A protein surface made of β-strands poses a double chemical problem: its exposed backbone needs hydrogen-bond partners, and its oily side chains need shelter from water. Here the surface belongs to a PapG chaperone-binding domain-containing protein from Escherichia coli, and the partner is a 79-residue minibinder. None of these binders has been made or assayed; all structures and binding effects are predictions.

Target sequence: EKRVFLVILFTSFSGSLVSRIPGAVHGDLSINSANNHYAAQTLSVSCDVPANIRFMLLRNTAPTYSHGKKFSVGLGHGWDSIVSVNGVDTGETTMRWYKAGTQNLTIGSRLYGESSKIQPGVLSGSATLLMILP

Starting binder: MPKVKITPIGSISPGPGGEVKVKIFDRISKNYDKALEKAKEEYKDDPELLKNAEISIKLAKEYKAEDAILITFRGTVSN

In silico complex, binder last:
Amino acid sequence: EKRVFLVILFTSFSGSLVSRIPGAVHGDLSINSANNHYAAQTLSVSCDVPANIRFMLLRNTAPTYSHGKKFSVGLGHGWDSIVSVNGVDTGETTMRWYKAGTQNLTIGSRLYGESSKIQPGVLSGSATLLMILP
Amino acid sequence: MPKVKITPIGSISPGPGGEVKVKIFDRISKNYDKALEKAKEEYKDDPELLKNAEISIKLAKEYKAEDAILITFRGTVSN
């Protein structure tokens, strides 16, 4: 029986220490369980003044399927991930600070694959999350 | 300019992971070219990661983003 294992890693480019930390796992799933499976990881964002901070996703890897307005990333072998930020899967959202503080940034992944196109193999894909200040 | 830090709060699978904090004091917006040079040195032994890191940094520069996170998906479909 085919199994799917997928980790989602985050890489920050700030500072001298950049680590690949597993952010979320779609782990040890049958093909039927893997389709539409959701996995998420939460990051912490701190801001020291009131601000509206725009988070924008850009794909590095083109998806296999059309997902309409949903932001997605191709993984190969008939699999895509629909990626969300704080539950928004259209590729952009804004977080608002009314005062200094820390808020959660949740990055989610929902796997999508069609049985006629799914094949064994190595899954690989990427996206870029930009933090844009006004 | 606002000072913003992104710190992972999460677990490493399988099962609950520990909270990991990443200090983001030197945001890439201070010098995108230096961030790119650093990525070339740091990731020289992982060409796929380096390629994607270069894309992410170039996108951050194009959009004048304060910071960027590369989100990498790696795994297998096995029989």

In the starting model, the binder's first strand pairs with target residues Thr42 to Asp48, its third strand pairs with the target's Gly121 to Met131 stretch, and its second helix lies across the neighboring surface. Each round makes one change to the running best, initially this starting design.

## Round 1: G75V

What does adding a side chain to the binder's third strand do?

Prediction: G75V is computed to be neutral. Valine keeps glycine's backbone hydrogen bond to target Leu123 and adds contact with target Leu6, His26 and Leu123. Elsewhere, binder Asp46 loses its salt bridge to target Arg20, which may offset the additions.

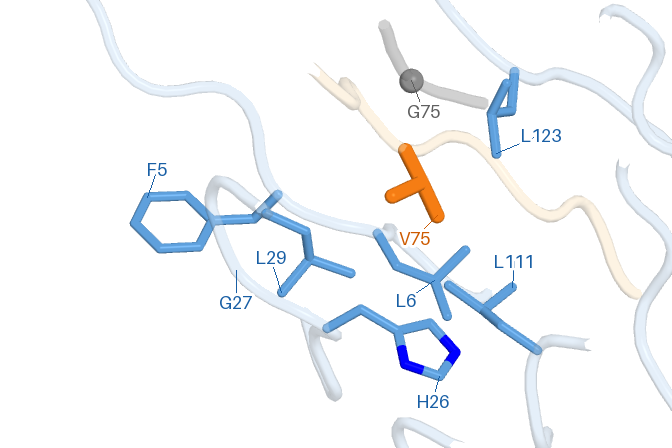
G75V near target Leu6, His26 and Leu123, with the old side chain gray, the new one orange and target residues blue. In every panel, a dashed line is a polar contact in that particular model; the text goes by what most predictions agree on, which may be fewer bonds.

## Round 2: M1L

Does the identity of the binder's first residue matter?

Prediction: M1L brings no predicted gain or loss. Neither methionine nor leucine holds a steady target contact at this loose end, so the swap probably has little to act on.

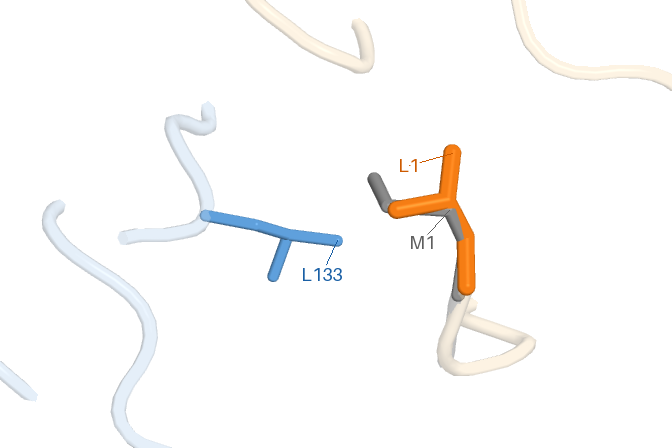
M1L beside target Leu133.

## Round 3: I57R

How does a positive charge fare in the binder's second helix?

Prediction: I57R is computed to be unfavorable. Isoleucine rests against target Phe13, whereas arginine finds no steady partner, and binder Ile28 and Ala68 lose that ring too. The charge likely disrupts a small hydrophobic cluster.

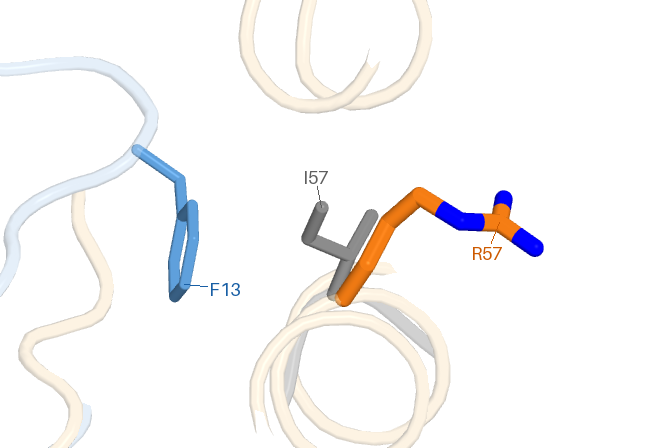
I57R with target Phe13.

## Round 4: I12T

What if the binder's first strand becomes more polar?

Prediction: The computed effect of I12T is negligible. Isoleucine only grazes target Pro22, and threonine makes no lasting contact. Both are β-branched and suit a strand, which may explain the tolerance.

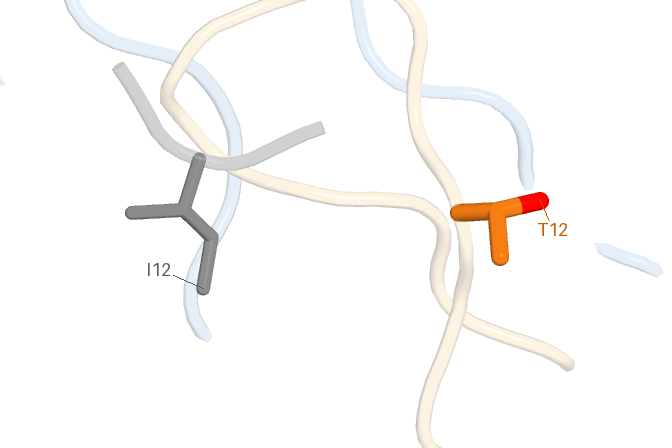
I12T, with the old binder laid onto the new pose and no target residue near enough to draw.

## Round 5: I55F

What comes of an aromatic ring in the binder's second helix?

Prediction: I55F leaves predicted binding about level. Both side chains lean on target Asn60, a polar loop residue that presumably offers little reward for extra hydrophobic surface.

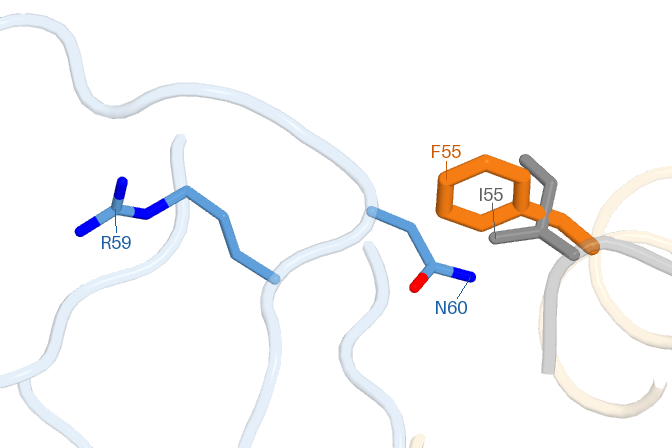
I55F next to target Arg59 and Asn60.

## Round 6: I57V

What happens when binder Ile57 is shortened by one carbon?

Prediction: I57V makes no appreciable computed difference. Valine preserves the contact with target Phe13. Set beside arginine, it suggests that nonpolar character matters more than exact size in this pose.

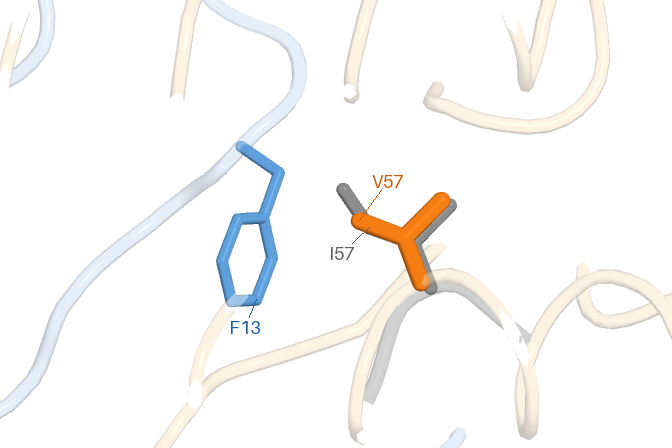
I57V with target Phe13.

## Round 7: I24L

Does moving a branch point matter in the binder's second strand?

Prediction: I24L is a predicted tie. Leucine reaches target Met131, where isoleucine has no steady contact, while binder Ile55 lets go of target Asn60. A new hydrophobic touch need not improve the whole interface.

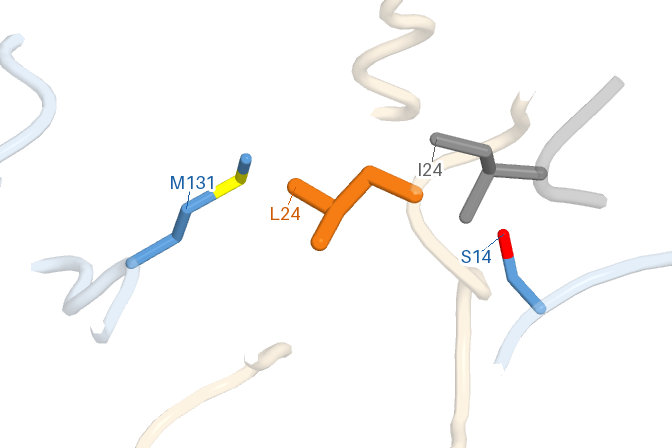
I24L near target Ser14 and Met131, with the old binder laid onto the new pose.

## Round 8: V77R

How does arginine fare at the end of the binder's third strand?

Prediction: V77R is a predicted gain and becomes the running best. Valine touches target Gln119, Pro120 and Leu123. Arginine keeps Leu123 and the backbone hydrogen bond to target Gly121, but trades the other partners for target Trp79, whose aromatic ring suits a long, positively charged side chain.

The pose also shifts. Binder Gly10 and Ile12 form backbone hydrogen bonds with target Thr42 and Ala40, extending the first strand's pairing, while binder Ile28 leaves target Phe13. The benefit may owe as much to this rearrangement as to arginine's own contacts.

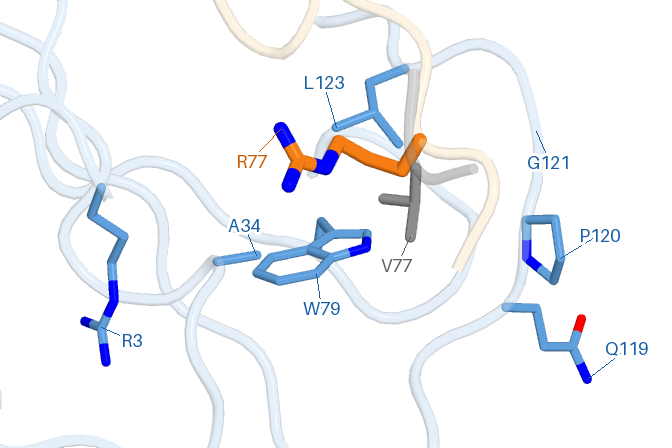
V77R among target Trp79, Gln119, Pro120, Gly121 and Leu123.

## Round 9: P2K

What follows from putting lysine near the binder's N-terminus?

Prediction: P2K produces a predicted loss. Proline nestles against target Val49, Ala51 and Pro134, and lysine holds none of them. The pose moves, and binder Lys3 loses a hydrogen bond to target Asp48. Proline's compact, rigid ring probably secures this end of the strand.

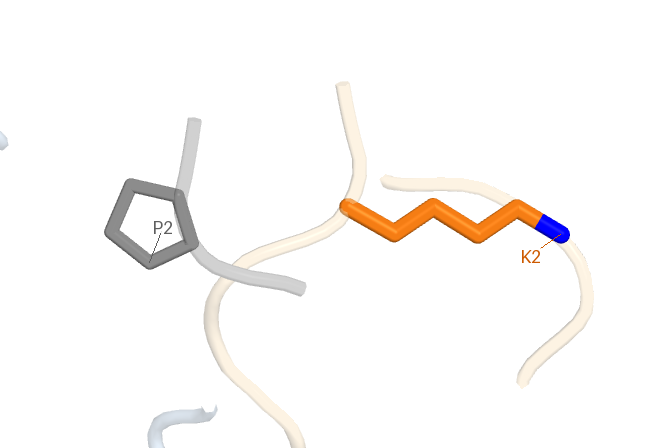
P2K, with the old binder laid onto the new pose and no target residue within drawing range.

## Round 10: I9Q

What does an amide side chain do in the binder's first strand?

Prediction: I9Q is computed to be unfavorable. Isoleucine lies against target Thr42, Leu43 and Ser44. Glutamine retains the first two and hydrogen-bonds to target Ser44 and Asn104, but the pose shifts and binder Gly10 loses its bonds to target Gln41 and Thr42. The new polar bonds apparently cannot repay the weakened strand pairing.

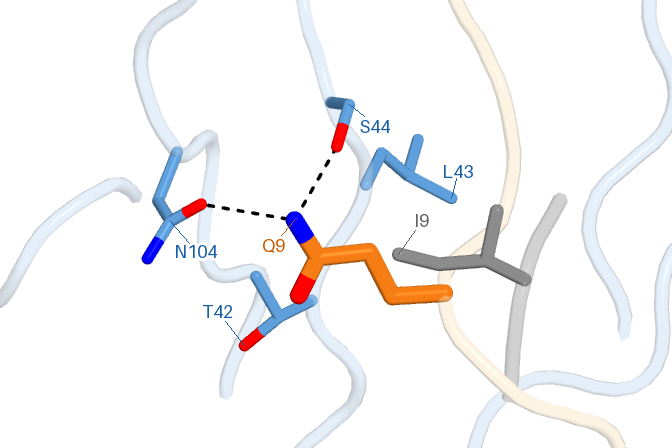
I9Q by target Thr42, Leu43, Ser44 and Asn104, with the old binder laid onto the new pose.

## Round 11: F73H

What is the effect of exchanging one ring for another in the binder's third strand?

Prediction: F73H causes a large predicted loss. Phenylalanine fills a largely hydrophobic pocket lined by target Val73, Leu75, Val83 and Ser109, and its backbone pairs with target Gly125. In a shifted pose, histidine hydrogen-bonds to Ser109 and pairs instead with target Phe10 and Thr11. Burying a polar ring in that pocket is likely costly enough to unsettle the strand.

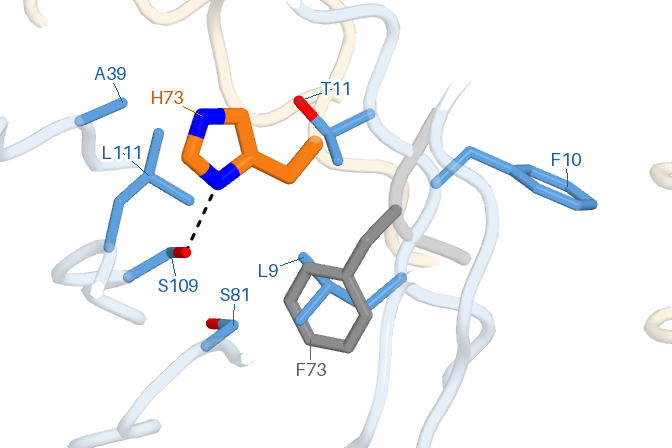
F73H with target Leu9, Phe10, Thr11, Ala39, Ser109 and Leu111.

## Round 12: D67E

Does lengthening an acidic residue in the binder's third strand matter?

Prediction: D67E comes out as a predicted loss. Both residues touch target Met131 and pair with its backbone, so local contacts do not explain the result. Farther away, the pose shifts, parting binder Pro14 from target His37 and binder Val20 from target Ala39 and Ala40.

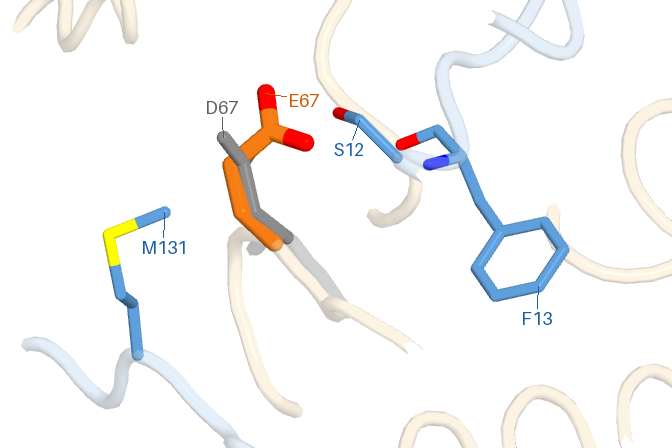
D67E near target Ser12, Phe13 and Met131, with the old binder laid onto the new pose.

## Round 13: A65Q

How does a longer, polar residue fare in the loop before the binder's third strand?

Prediction: A65Q is computed to be neither favorable nor unfavorable. Contact moves from target Leu130 to Ile132, and binder Glu66 loses its backbone bond to target Met131. This edge of the interface seems to accept some rearrangement.

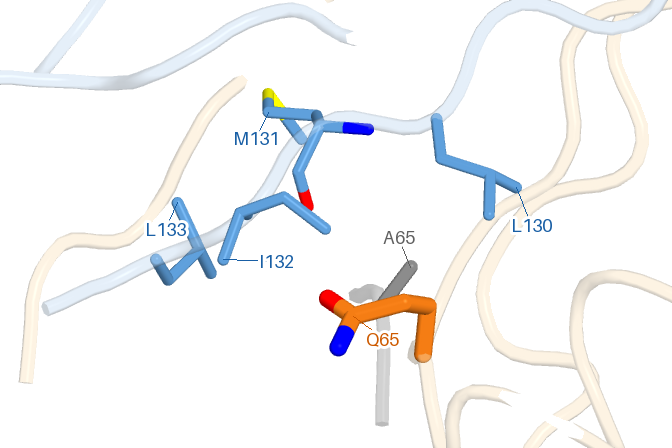
A65Q alongside target Leu130, Met131, Ile132 and Leu133.

## Round 14: L70K

What if a leucine midway along the binder's third strand becomes charged?

Prediction: L70K is computed to be strongly unfavorable. Leucine merely brushes target Asn60, Ser126 and Ala127. Lysine meets target Ile8 and pairs with the backbone of target Phe10 in an altered pose, where binder Ile69 loses target Leu129 and binder Arg77 loses target Trp79. Leucine's faint contacts cannot account for so much; it may instead help keep the strand in place.

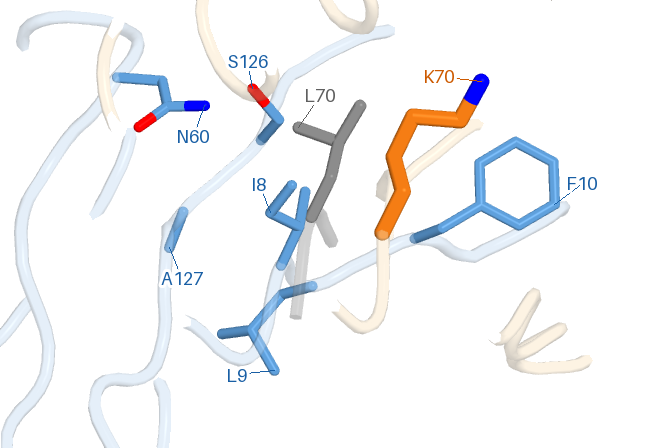
L70K with target Ile8, Phe10, Asn60, Ser126 and Ala127.

## Round 15: G18F

What happens when a glycine in the binder's second strand becomes phenylalanine?

Prediction: G18F is computed to be favorable, and V77R + G18F becomes the running best. Glycine scarcely reaches target His37 and Ala39, whereas the ring settles among target Ala39, Leu75, Leu111 and Leu123. It probably covers hydrophobic surface left open before, extending the patch that binder Phe73 occupies.

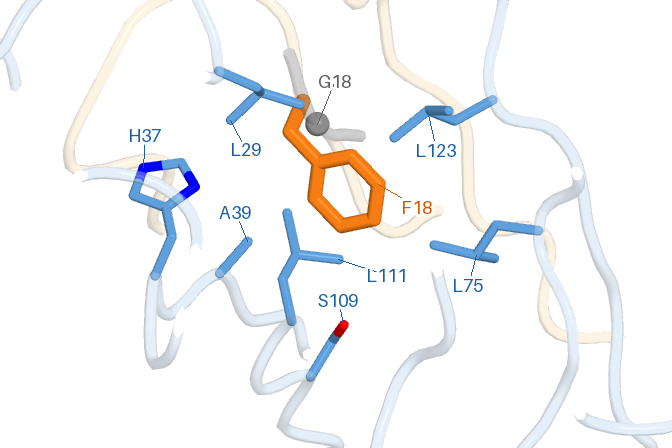
G18F among target Ala39, Leu75, Leu111 and Leu123.

## Round 16: N79D

Does a negative charge at the binder's C-terminus matter?

Prediction: N79D has little computed effect. Asparagine skims target Pro120, and aspartate has no steady partner. Binder Arg77 also loses target Trp79 and Gly121, suggesting that those contacts are not indispensable in this design.

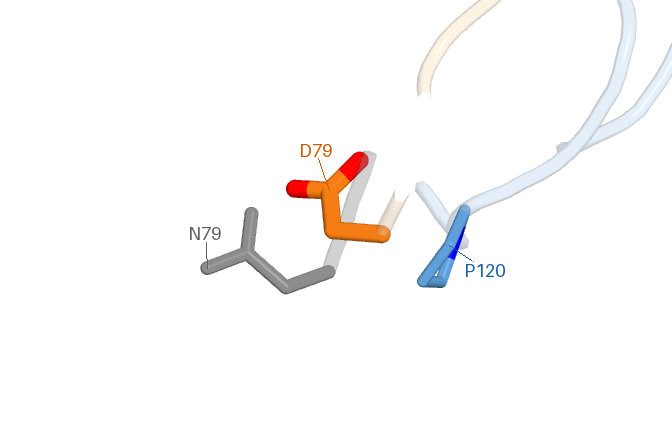
N79D beside target Pro120.

## Round 17: R74F

What does trading a charge for a ring do in the binder's third strand?

Prediction: With R74F, predicted binding holds roughly steady. Arginine only just reaches target Val122 and Leu123, while phenylalanine lies against Val122. That lone contact probably buries too little surface to matter.

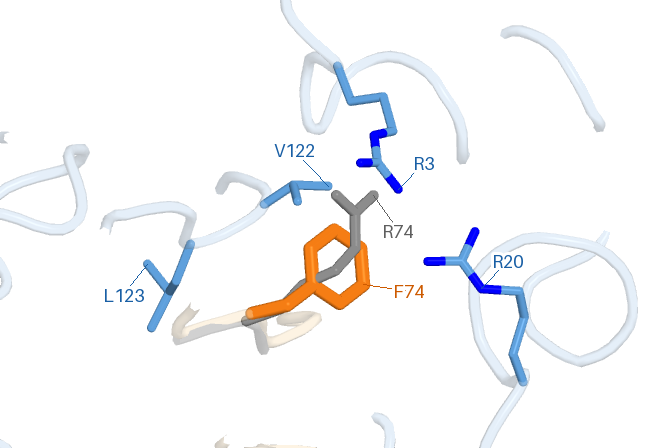
R74F near target Val122 and Leu123, with the old binder laid onto the new pose.

## Round 18: F73L

How does an aliphatic side chain compare with binder Phe73?

Prediction: F73L is computed to be about even. Of phenylalanine's pocket partners, leucine keeps only target Leu75, but the backbone bond to target Gly125 survives. Together with histidine, this suggests that hydrophobicity matters more than aromaticity, although only leucine is tried with binder Phe18 present.

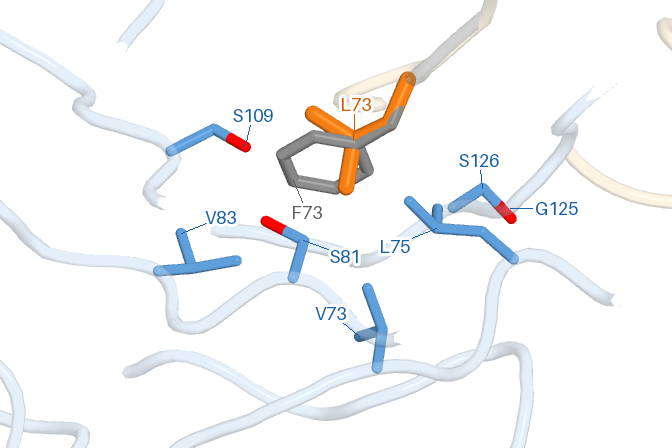
F73L amid target Val73, Leu75, Val83, Ser109 and Gly125.

## Round 19: L59A

What results from trimming a leucine in the binder's second helix?

Prediction: L59A yields neither a predicted gain nor a loss. Leucine contacts target Leu58 and Thr128, while alanine touches target Leu130. Bulk here appears dispensable, perhaps because binder Tyr63 also covers this surface.

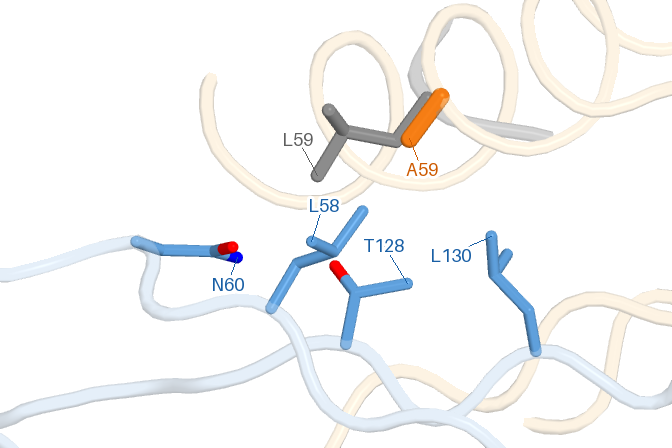
L59A near target Leu58, Thr128 and Leu130.

## What this target wants

The best design overall carries only V77R + G18F. Its predicted binding is far better than the start's, and its interface is modelled with confidence.

Final binder: MPKVKITPIGSISPGPGFEVKVKIFDRISKNYDKALEKAKEEYKDDPELLKNAEISIKLAKEYKAEDAILITFRGTRSN

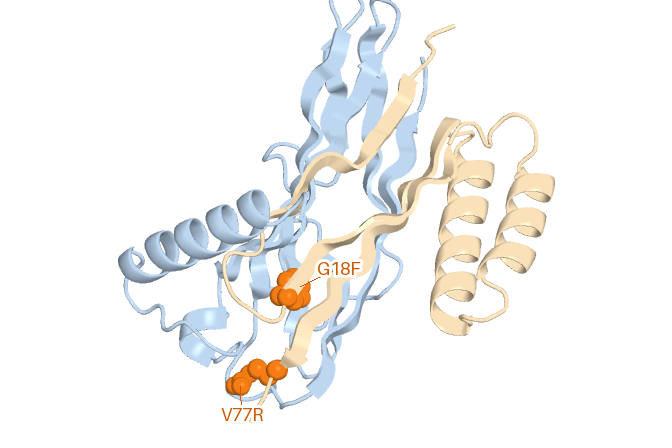
The whole final complex, with the target pale blue, the binder pale orange and the side chains of V77R + G18F as orange spheres.

The predictions favor a binder that pairs backbone to backbone along two stretches: binder Lys3 to Ile12 with target Ala40 to Asp48, and binder Glu66 to Arg77 with target Gly121 to Met131. Hydrophobic side chains fill in around that framework, notably binder Val4, Ile6, Ile69 and Ile71, with Tyr63 contributing from the helix.

At binder position 73, the models favor a nonpolar residue, phenylalanine or leucine, and at position 18 a phenylalanine covering the adjoining leucine-rich patch. At position 77 they prefer arginine to valine; in the final model it lies against target Trp79 and Leu123 and hydrogen-bonds to the backbone of target Leu29. They also favor keeping binder Pro2, Ile9, Asp67 and Leu70, and, at least in the starting pose, a nonpolar residue at position 57.

The changes to avoid, on these predictions, are mostly polar or charged replacements for those nonpolar residues, above all F73H and L70K. Added side-chain hydrogen bonds do not appear to compensate for disturbed strand pairing, and extra hydrophobic bulk at the rim brings little computed benefit.